# A nanobody against a phage BON domain-containing protein

The surface in question belongs to a BON domain-containing protein from an uncultured Caudovirales phage. It comprises a helical stretch, neighbouring strands and a connecting loop, and it mixes nonpolar side chains with polar ones. The binder is a 117-residue nanobody. Every structure and binding effect described here is computed, and none is measured.

Target sequence, possibly one domain of the protein: MLAKRYALINADGVVVNCIVGALTPQQEQMILAAENSINGATQILGVEADTAMWIGGSYTDGAFIAPPAPEPLPEPLPEVITEPEI

Starting nanobody: QVQLQESGGGLVQAGGSLRLSCAASGSISGSDFLGWYRQAPGKQRELVAVIVNEVTVYADSVKGRFTISRDNAKNTVYLQMDSLRPEDTAVYYCNARLFTPSREKYWGQGTQVTVSS

Co-folded model of the target and the binder:
């Protein structure tokens, strides 16, 4: 079956990009080289069109793992007050 | 040896459309990769769309809204951007990657696209 989507995965197993297309193996390697120079991707993996995957998630043991839920945003930093006022 | 010049960027309201063009000076064949990347402030440059031998590749986030096309006779690649959203705001860069032993790659200087809500 021809892949219709691809995950770009870095050396730490993090999914750094997700793309849609149908590539030959040579074209996959050219895309991978381009992505490596931008985001450090070391693997391009073809997947089924309906595969769940997430930028920022992981690819481990043949499975995609969603990224952790984001933590609540911290309170805004206080307004900066310069020393010259004192 | 190849220079890329983007045009067509600008300010547009959400839901609107823009068409980017990238003209290449120099020899580019249909087997070379031509395409578009974008970079929003504080983020890494990311692939938007690439065309090679009439095969098209899109980032998941733009599939169905953006269309890449190529006119080999004019050495020009186009990006039709429809249903624009504020998150599409970025500098858009044209990119060429030659399918040669040296694997030469070239970037344009970028064109700003700003999508207001």

Numbering runs sequentially along each chain, without an antibody scheme, and residues are the binder's unless assigned to the target. Each variant is built on and compared with the working design, the best so far.

## Tyrosine 58 to methionine

With methionine at position 58, the binder is predicted to hold the target about as tightly as the starting design does. This CDR2 edit trades an aromatic ring for a flexible chain, but neither model places the nanobody reliably enough to read contacts. The edit is not kept.

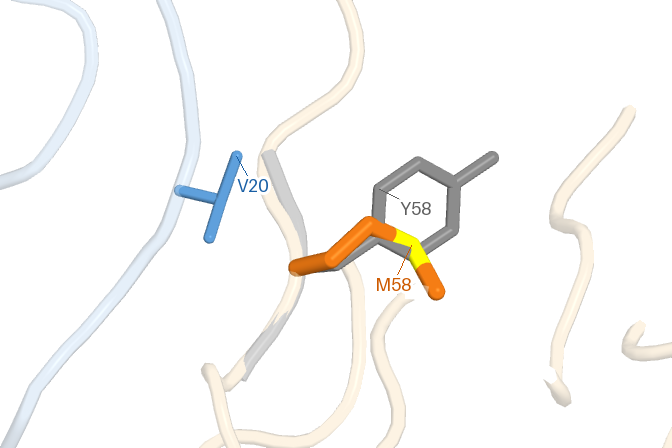
Tyrosine 58 to methionine near target Val20, with the old side chain gray, the new one orange and target residues blue. Each close-up shows one of several predicted models, with close polar atoms joined by dashes; only those that persist from model to model count as bonds in the text.

## Alanine 59 to isoleucine

If isoleucine replaces Ala59, the target is expected to find an essentially unchanged partner. The binding orientation remains uncertain despite the added bulk in CDR2, and the starting design stays.

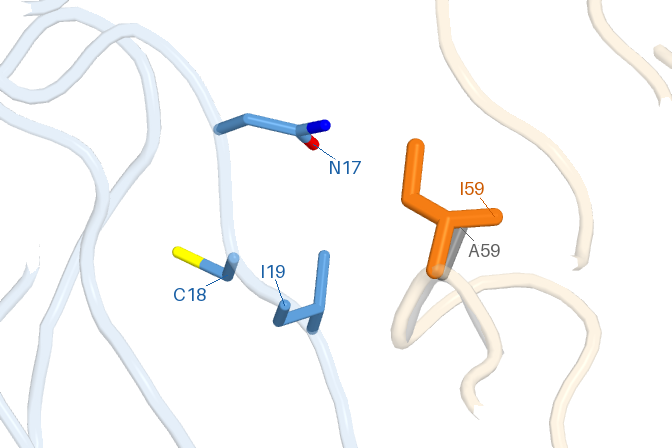
Alanine 59 to isoleucine, with target Asn17, Cys18 and Ile19.

## Serine 31 to phenylalanine

Changing serine 31 to phenylalanine is predicted to strengthen binding greatly. The nanobody now takes up a definite position, yet Phe31 makes no consistent contact with the target. The ring may shape CDR1, although the contacts offer no explanation. This variant becomes the working design.

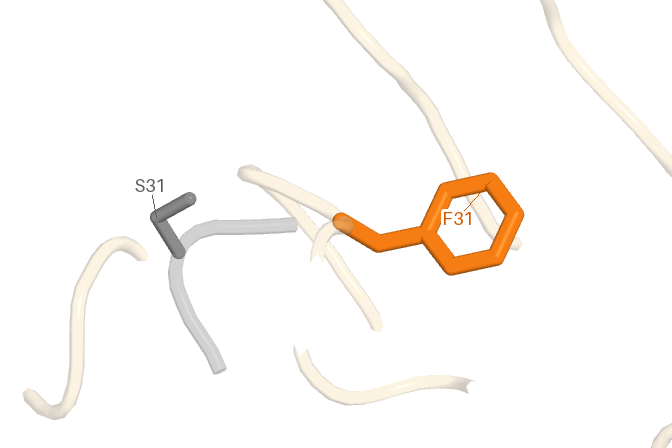
Serine 31 to phenylalanine, with the earlier binder superimposed on the variant and no target residue close enough to draw.

## Valine 55 to isoleucine and tyrosine 58 to lysine

The Ile55 and Lys58 variant's predicted affinity decreases. Either residue at 55 rests against target Gln27, and position 58 keeps its backbone hydrogen bond with target Val20. These unchanged CDR2 contacts neither explain the loss nor single out an edit. Both edits are dropped.

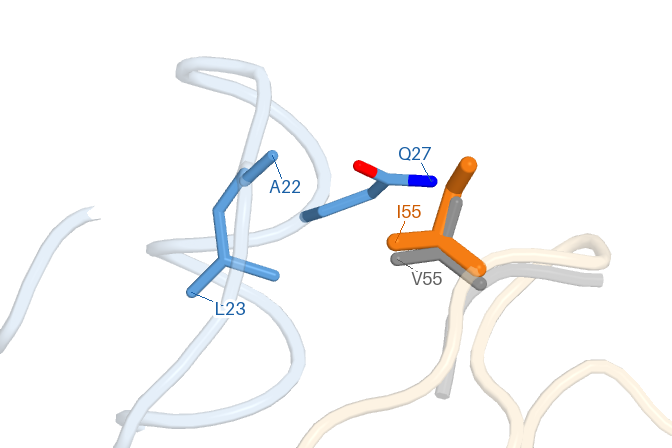
Valine 55 to isoleucine, with target Ala22, Leu23 and Gln27.

## Asparagine 53 to arginine and threonine 56 to methionine

With Arg53 and Met56, the binder is modelled to grip more tightly than the working design. Arg53 lies against target Met30, as asparagine did, and adds a backbone hydrogen bond to target Gln27. Met56, like threonine, only grazes target Val20 and Gly21. The new bond may help anchor CDR2 to the helix, but the credit belongs to the pair. Both edits are carried forward.

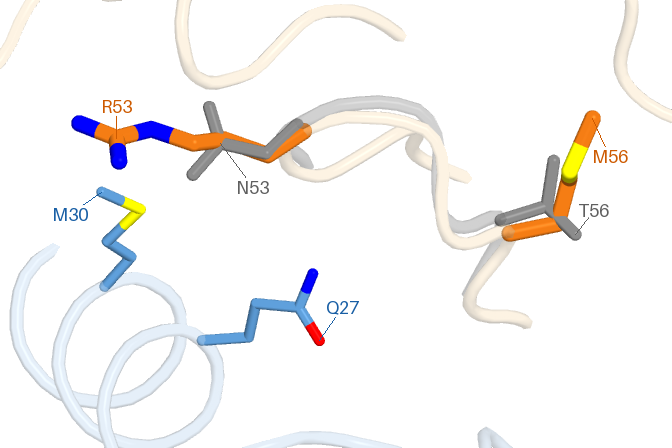
Asparagine 53 to arginine and threonine 56 to methionine, with target Gln27 and Met30.

## Arginine 97 to methionine

If methionine replaces Arg97 in CDR3, the target is expected to find a looser partner. Arginine leans on target Ala34 and hydrogen-bonds to target Ser37, whereas methionine keeps only the packing. Lys105 picks up a bond to that serine and Phe99 reaches target Ala33, apparently without making up for the lost polar tip. Arg97 stays.

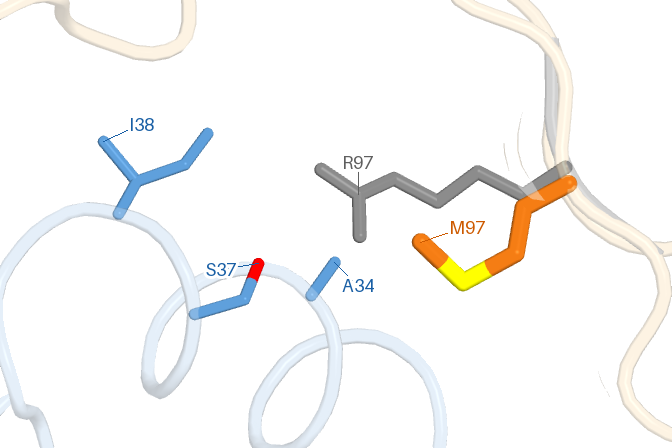
Arginine 97 to methionine, with target Ala34, Ser37 and Ile38.

## Alanine 59 to tyrosine

Changing alanine 59 to tyrosine is predicted to weaken binding sharply. Alanine just brushes target Cys18 and Ile19, while tyrosine presses against the target's Asn17 and Ile55, and Phe99 gains contact with target Ala33. The ring may crowd the neighbouring backbone pairing. Isoleucine was neutral here, but only in a design with no settled orientation. Ala59 is retained.

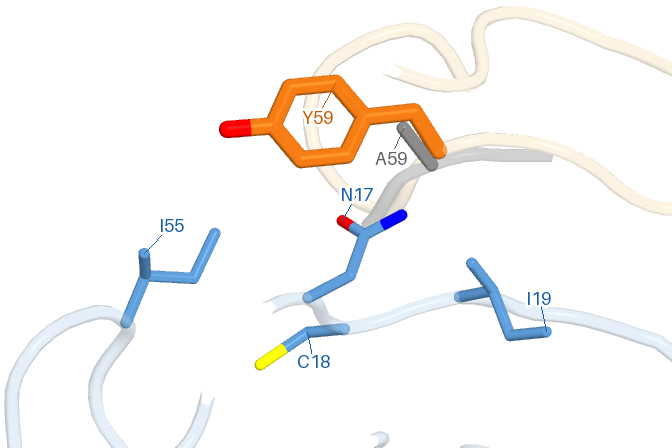
Alanine 59 to tyrosine, with the target's Asn17, Cys18, Ile19 and Ile55.

## Valine 52 to leucine and tyrosine 58 to tryptophan

The Leu52 and Trp58 variant's computed affinity falls. Leucine preserves valine's packing against target Gln27, Met30 and Ile31, but the backbone hydrogen bonds from positions 52 and 53 to target Gln27 disappear. Val57 also leaves target Leu23, while Trp58 stays bonded to target Val20. Extra bulk at either site could displace CDR2, and neither edit is kept.

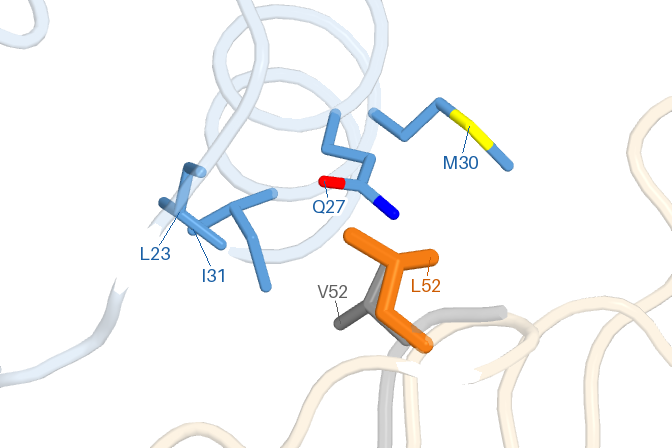
Valine 52 to leucine, with target Leu23, Gln27, Met30 and Ile31.

## Arginine 53 to threonine

With threonine at 53, the binder is predicted to hold on about as tightly as the working design. Threonine still touches target Met30 and offers its own hydrogen bond to target Gln27 in place of arginine's backbone bond. Length and positive charge therefore seem dispensable here. The working design keeps Arg53.

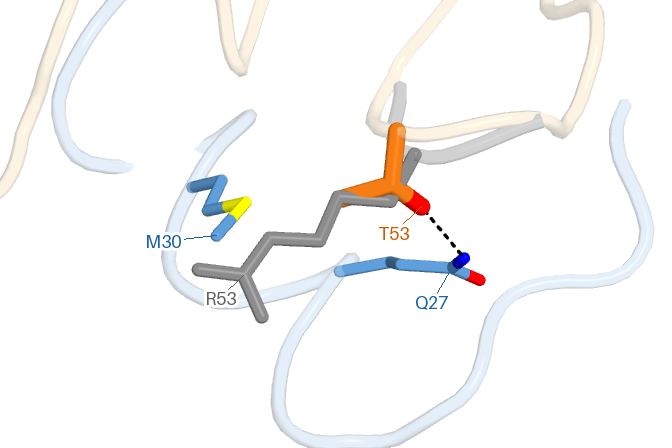
Arginine 53 to threonine, with target Gln27 and Met30.

## Valine 50 to glutamine and tyrosine 58 to tryptophan

If Gln50 and Trp58 are introduced together, the target is expected to find a much looser partner. Valine's light touch on target Ile31 is lost, though position 58 keeps its backbone bond. Framework residues Gln44 and Leu47 lose their respective hydrogen bond to target Ile38 and packing against target Glu35. Phe33 meets target Met30 as Val52 leaves it. A polar amide may sit poorly beside the nonpolar helix face, but it is not tested alone. The pair is discarded.

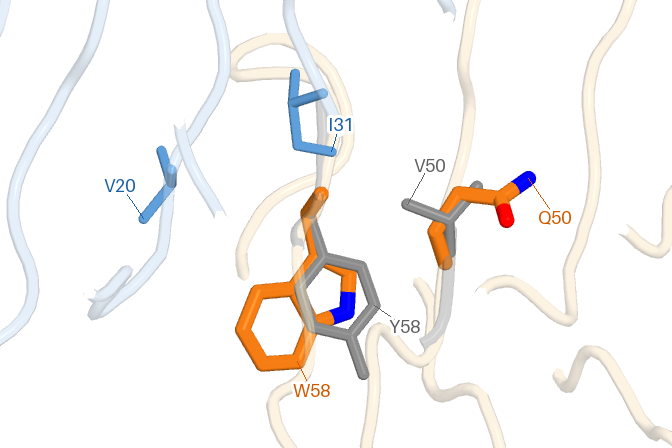
Valine 50 to glutamine and tyrosine 58 to tryptophan, with target Val20 and Ile31.

## Methionine 56 to serine

Changing methionine 56 to serine is predicted to weaken binding. Both residues only skim target Val20 and Gly21, and Phe99 gains contact with target Ala33, so the contacts leave the loss unexplained. The result hints that methionine contributed to the earlier paired gain, and Met56 stays.

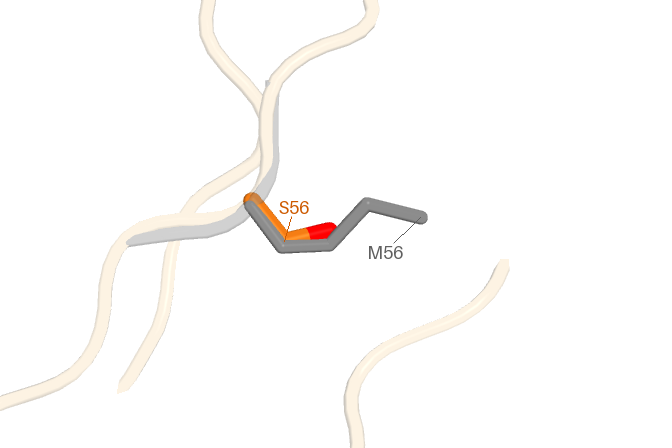
Methionine 56 to serine, with no target residue close enough to draw.

## Aspartate 32 to phenylalanine and lysine 105 to glutamate

The Phe32 and Glu105 variant's modelled affinity decreases. In CDR1, aspartate sits against target Met30, which the larger ring hardly reaches. In CDR3, glutamate loses lysine's faint contact with target Ser37, and in CDR2 Arg53 loses its bond to target Gln27. Either the added bulk or the charge changes could be responsible. Neither edit is adopted.

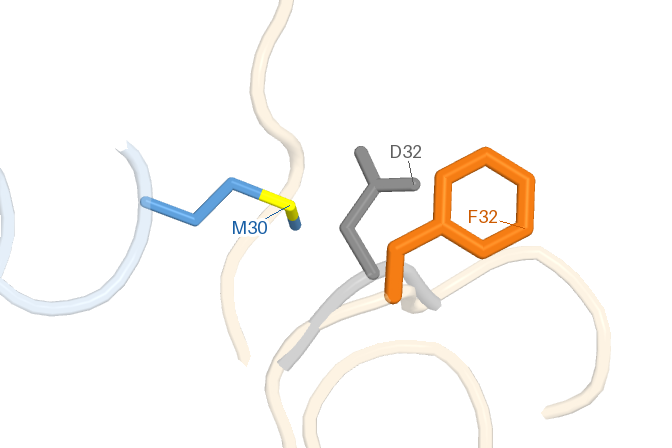
Aspartate 32 to phenylalanine, with target Met30.

## Arginine 53 to phenylalanine and arginine 97 to threonine

With Phe53 and Thr97, the binder is predicted to hold on far more loosely than the working design. Phe53 spreads over target Gln26, Gln27 and Met30, but the hydrogen bond at this position is gone. Thr97, probably too short, loses target Ala34 and Ser37, although Lys105 bonds to that serine. Asp32 also comes away from target Met30. Lost polar anchors plausibly outweigh the added packing, and both arginines are retained.

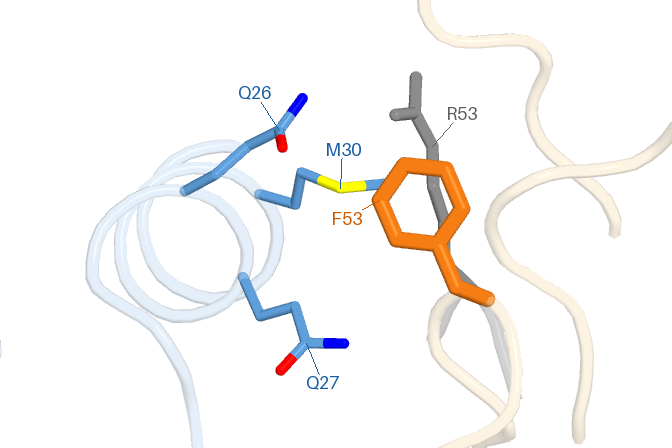
Arginine 53 to phenylalanine, with target Gln26, Gln27 and Met30.

## Phenylalanine 99 to leucine

If leucine replaces Phe99 in CDR3, the target is expected to find a looser partner. Both side chains touch target Met30, so no lost contact accounts for the change. A flat aromatic ring may suit methionine's polarizable sulfur better than a branched chain does. Phe99 stays.

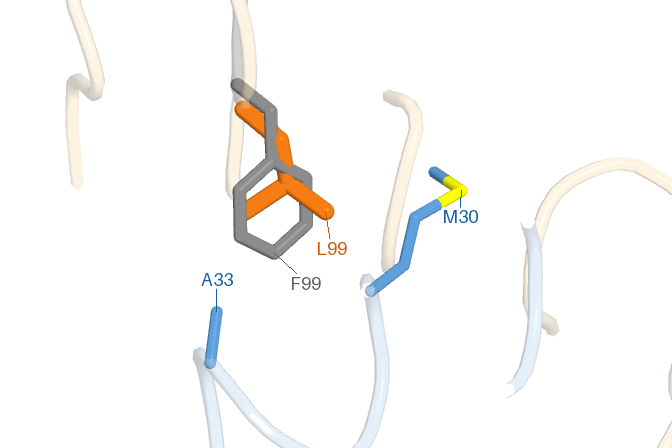
Phenylalanine 99 to leucine, with target Met30 and Ala33.

## Valine 52 to aspartate and valine 55 to phenylalanine

Introducing Asp52 and Phe55 is predicted to weaken binding greatly. Asp52 gives up valine's backbone bond and packing, keeping only a glancing contact with target Gln27. Phe55 adds target Leu23 to its contact with that glutamine, but Arg53 loses hold of the helix and Gln44 loses its bond to target Ile38. A charge facing target Met30 and Ile31 is a likely burden, though the ring may contribute. Both valines remain.

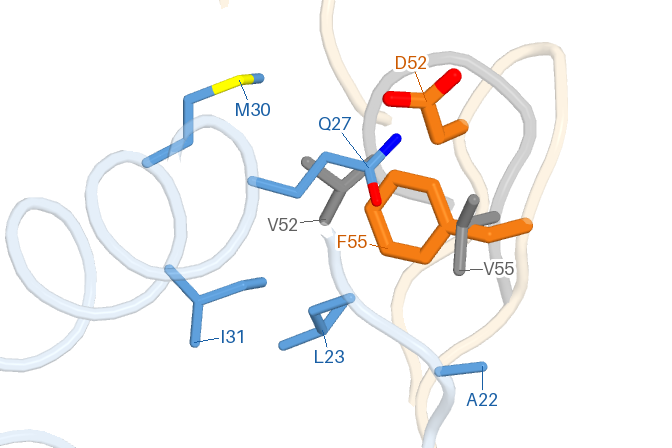
Valine 52 to aspartate and valine 55 to phenylalanine, with target Leu23, Gln27, Met30 and Ile31.

## Tyrosine 58 to tryptophan

With Trp58 as the only edit, the variant's predicted affinity decreases. The backbone bond with target Val20 persists, leaving the cause unclear. Tryptophan could thus account for the loss seen alongside Leu52, while the steeper loss alongside Gln50 suggests an added cost from glutamine. Tyr58 is kept.

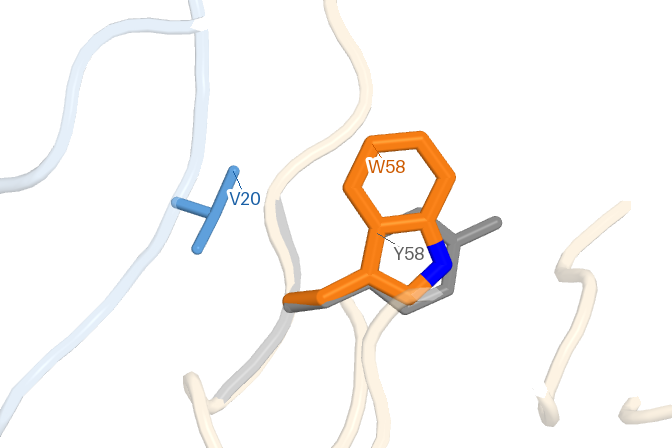
Tyrosine 58 to tryptophan, with target Val20.

## Aspartate 32 to tryptophan

With tryptophan at 32, the binder is modelled to grip far more loosely than the working design. Tryptophan touches target Met30 as aspartate does, but Arg53 loses its bond to target Gln27. The same bond vanished in the Phe32 variant, suggesting that a ring here, or the loss of aspartate, unsettles neighbouring CDR2. Asp32 stays.

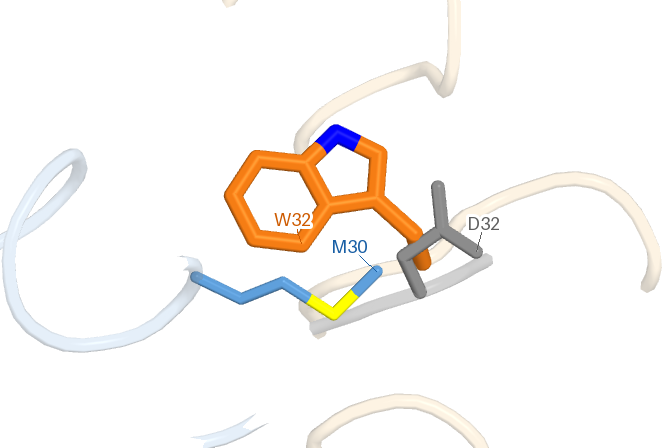
Aspartate 32 to tryptophan, with target Met30.

## The resulting design

The best design overall carries serine 31 to phenylalanine, asparagine 53 to arginine and threonine 56 to methionine. It is predicted to bind far better than the starting nanobody, with moderate confidence in the modelled interface.

Final sequence: QVQLQESGGGLVQAGGSLRLSCAASGSISGFDFLGWYRQAPGKQRELVAVIVREVMVYADSVKGRFTISRDNAKNTVYLQMDSLRPEDTAVYYCNARLFTPSREKYWGQGTQVTVSS

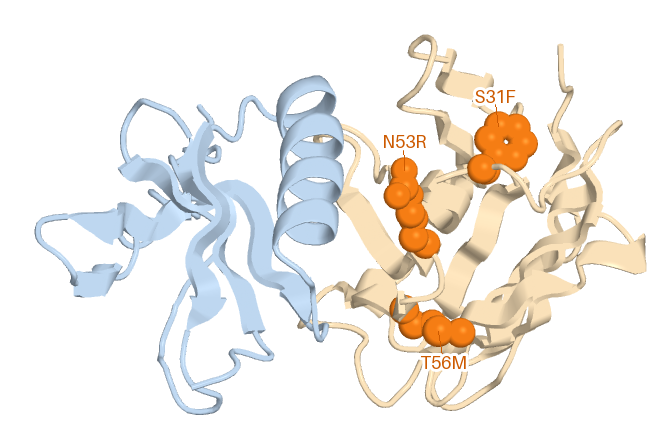
The whole final complex, with the target pale blue, the binder pale orange and side chains that differ from the start as orange spheres.

## What the target asks of a binder

Along the target helix, the predictions favor compact, nonpolar Val52 against Gln27, Met30 and Ile31, and aromatic Phe99 against Met30. Position 53 does well with arginine or threonine, each hydrogen-bonding to target Gln27. Long, polar Arg97 spans target Ala34 and Ser37. Phe33, Tyr37, Gln44, Leu47 and Trp107, none of them varied, cover the helix from target Ile31 to Asn39.

Along the target strand, the backbones of Tyr58 and Asp60 pair with Val20 and Cys18, respectively. Val57 meets target Ile19, Leu23 and Ile31, and Asp60 forms a salt bridge with target Arg5. The models also favor Phe31 and Met56, despite little direct contact.

The predictions disfavor large rings at 32 and 59, tryptophan at 58, serine at 56, leucine at 99 and removal of arginine's polar tip at 97. Polar replacements at 50 and 52 also look unfavorable, though only as parts of pairs. Overall, the models favor close-fitting side chains that preserve the hydrogen bonds to the target over bulk that merely touches more of it.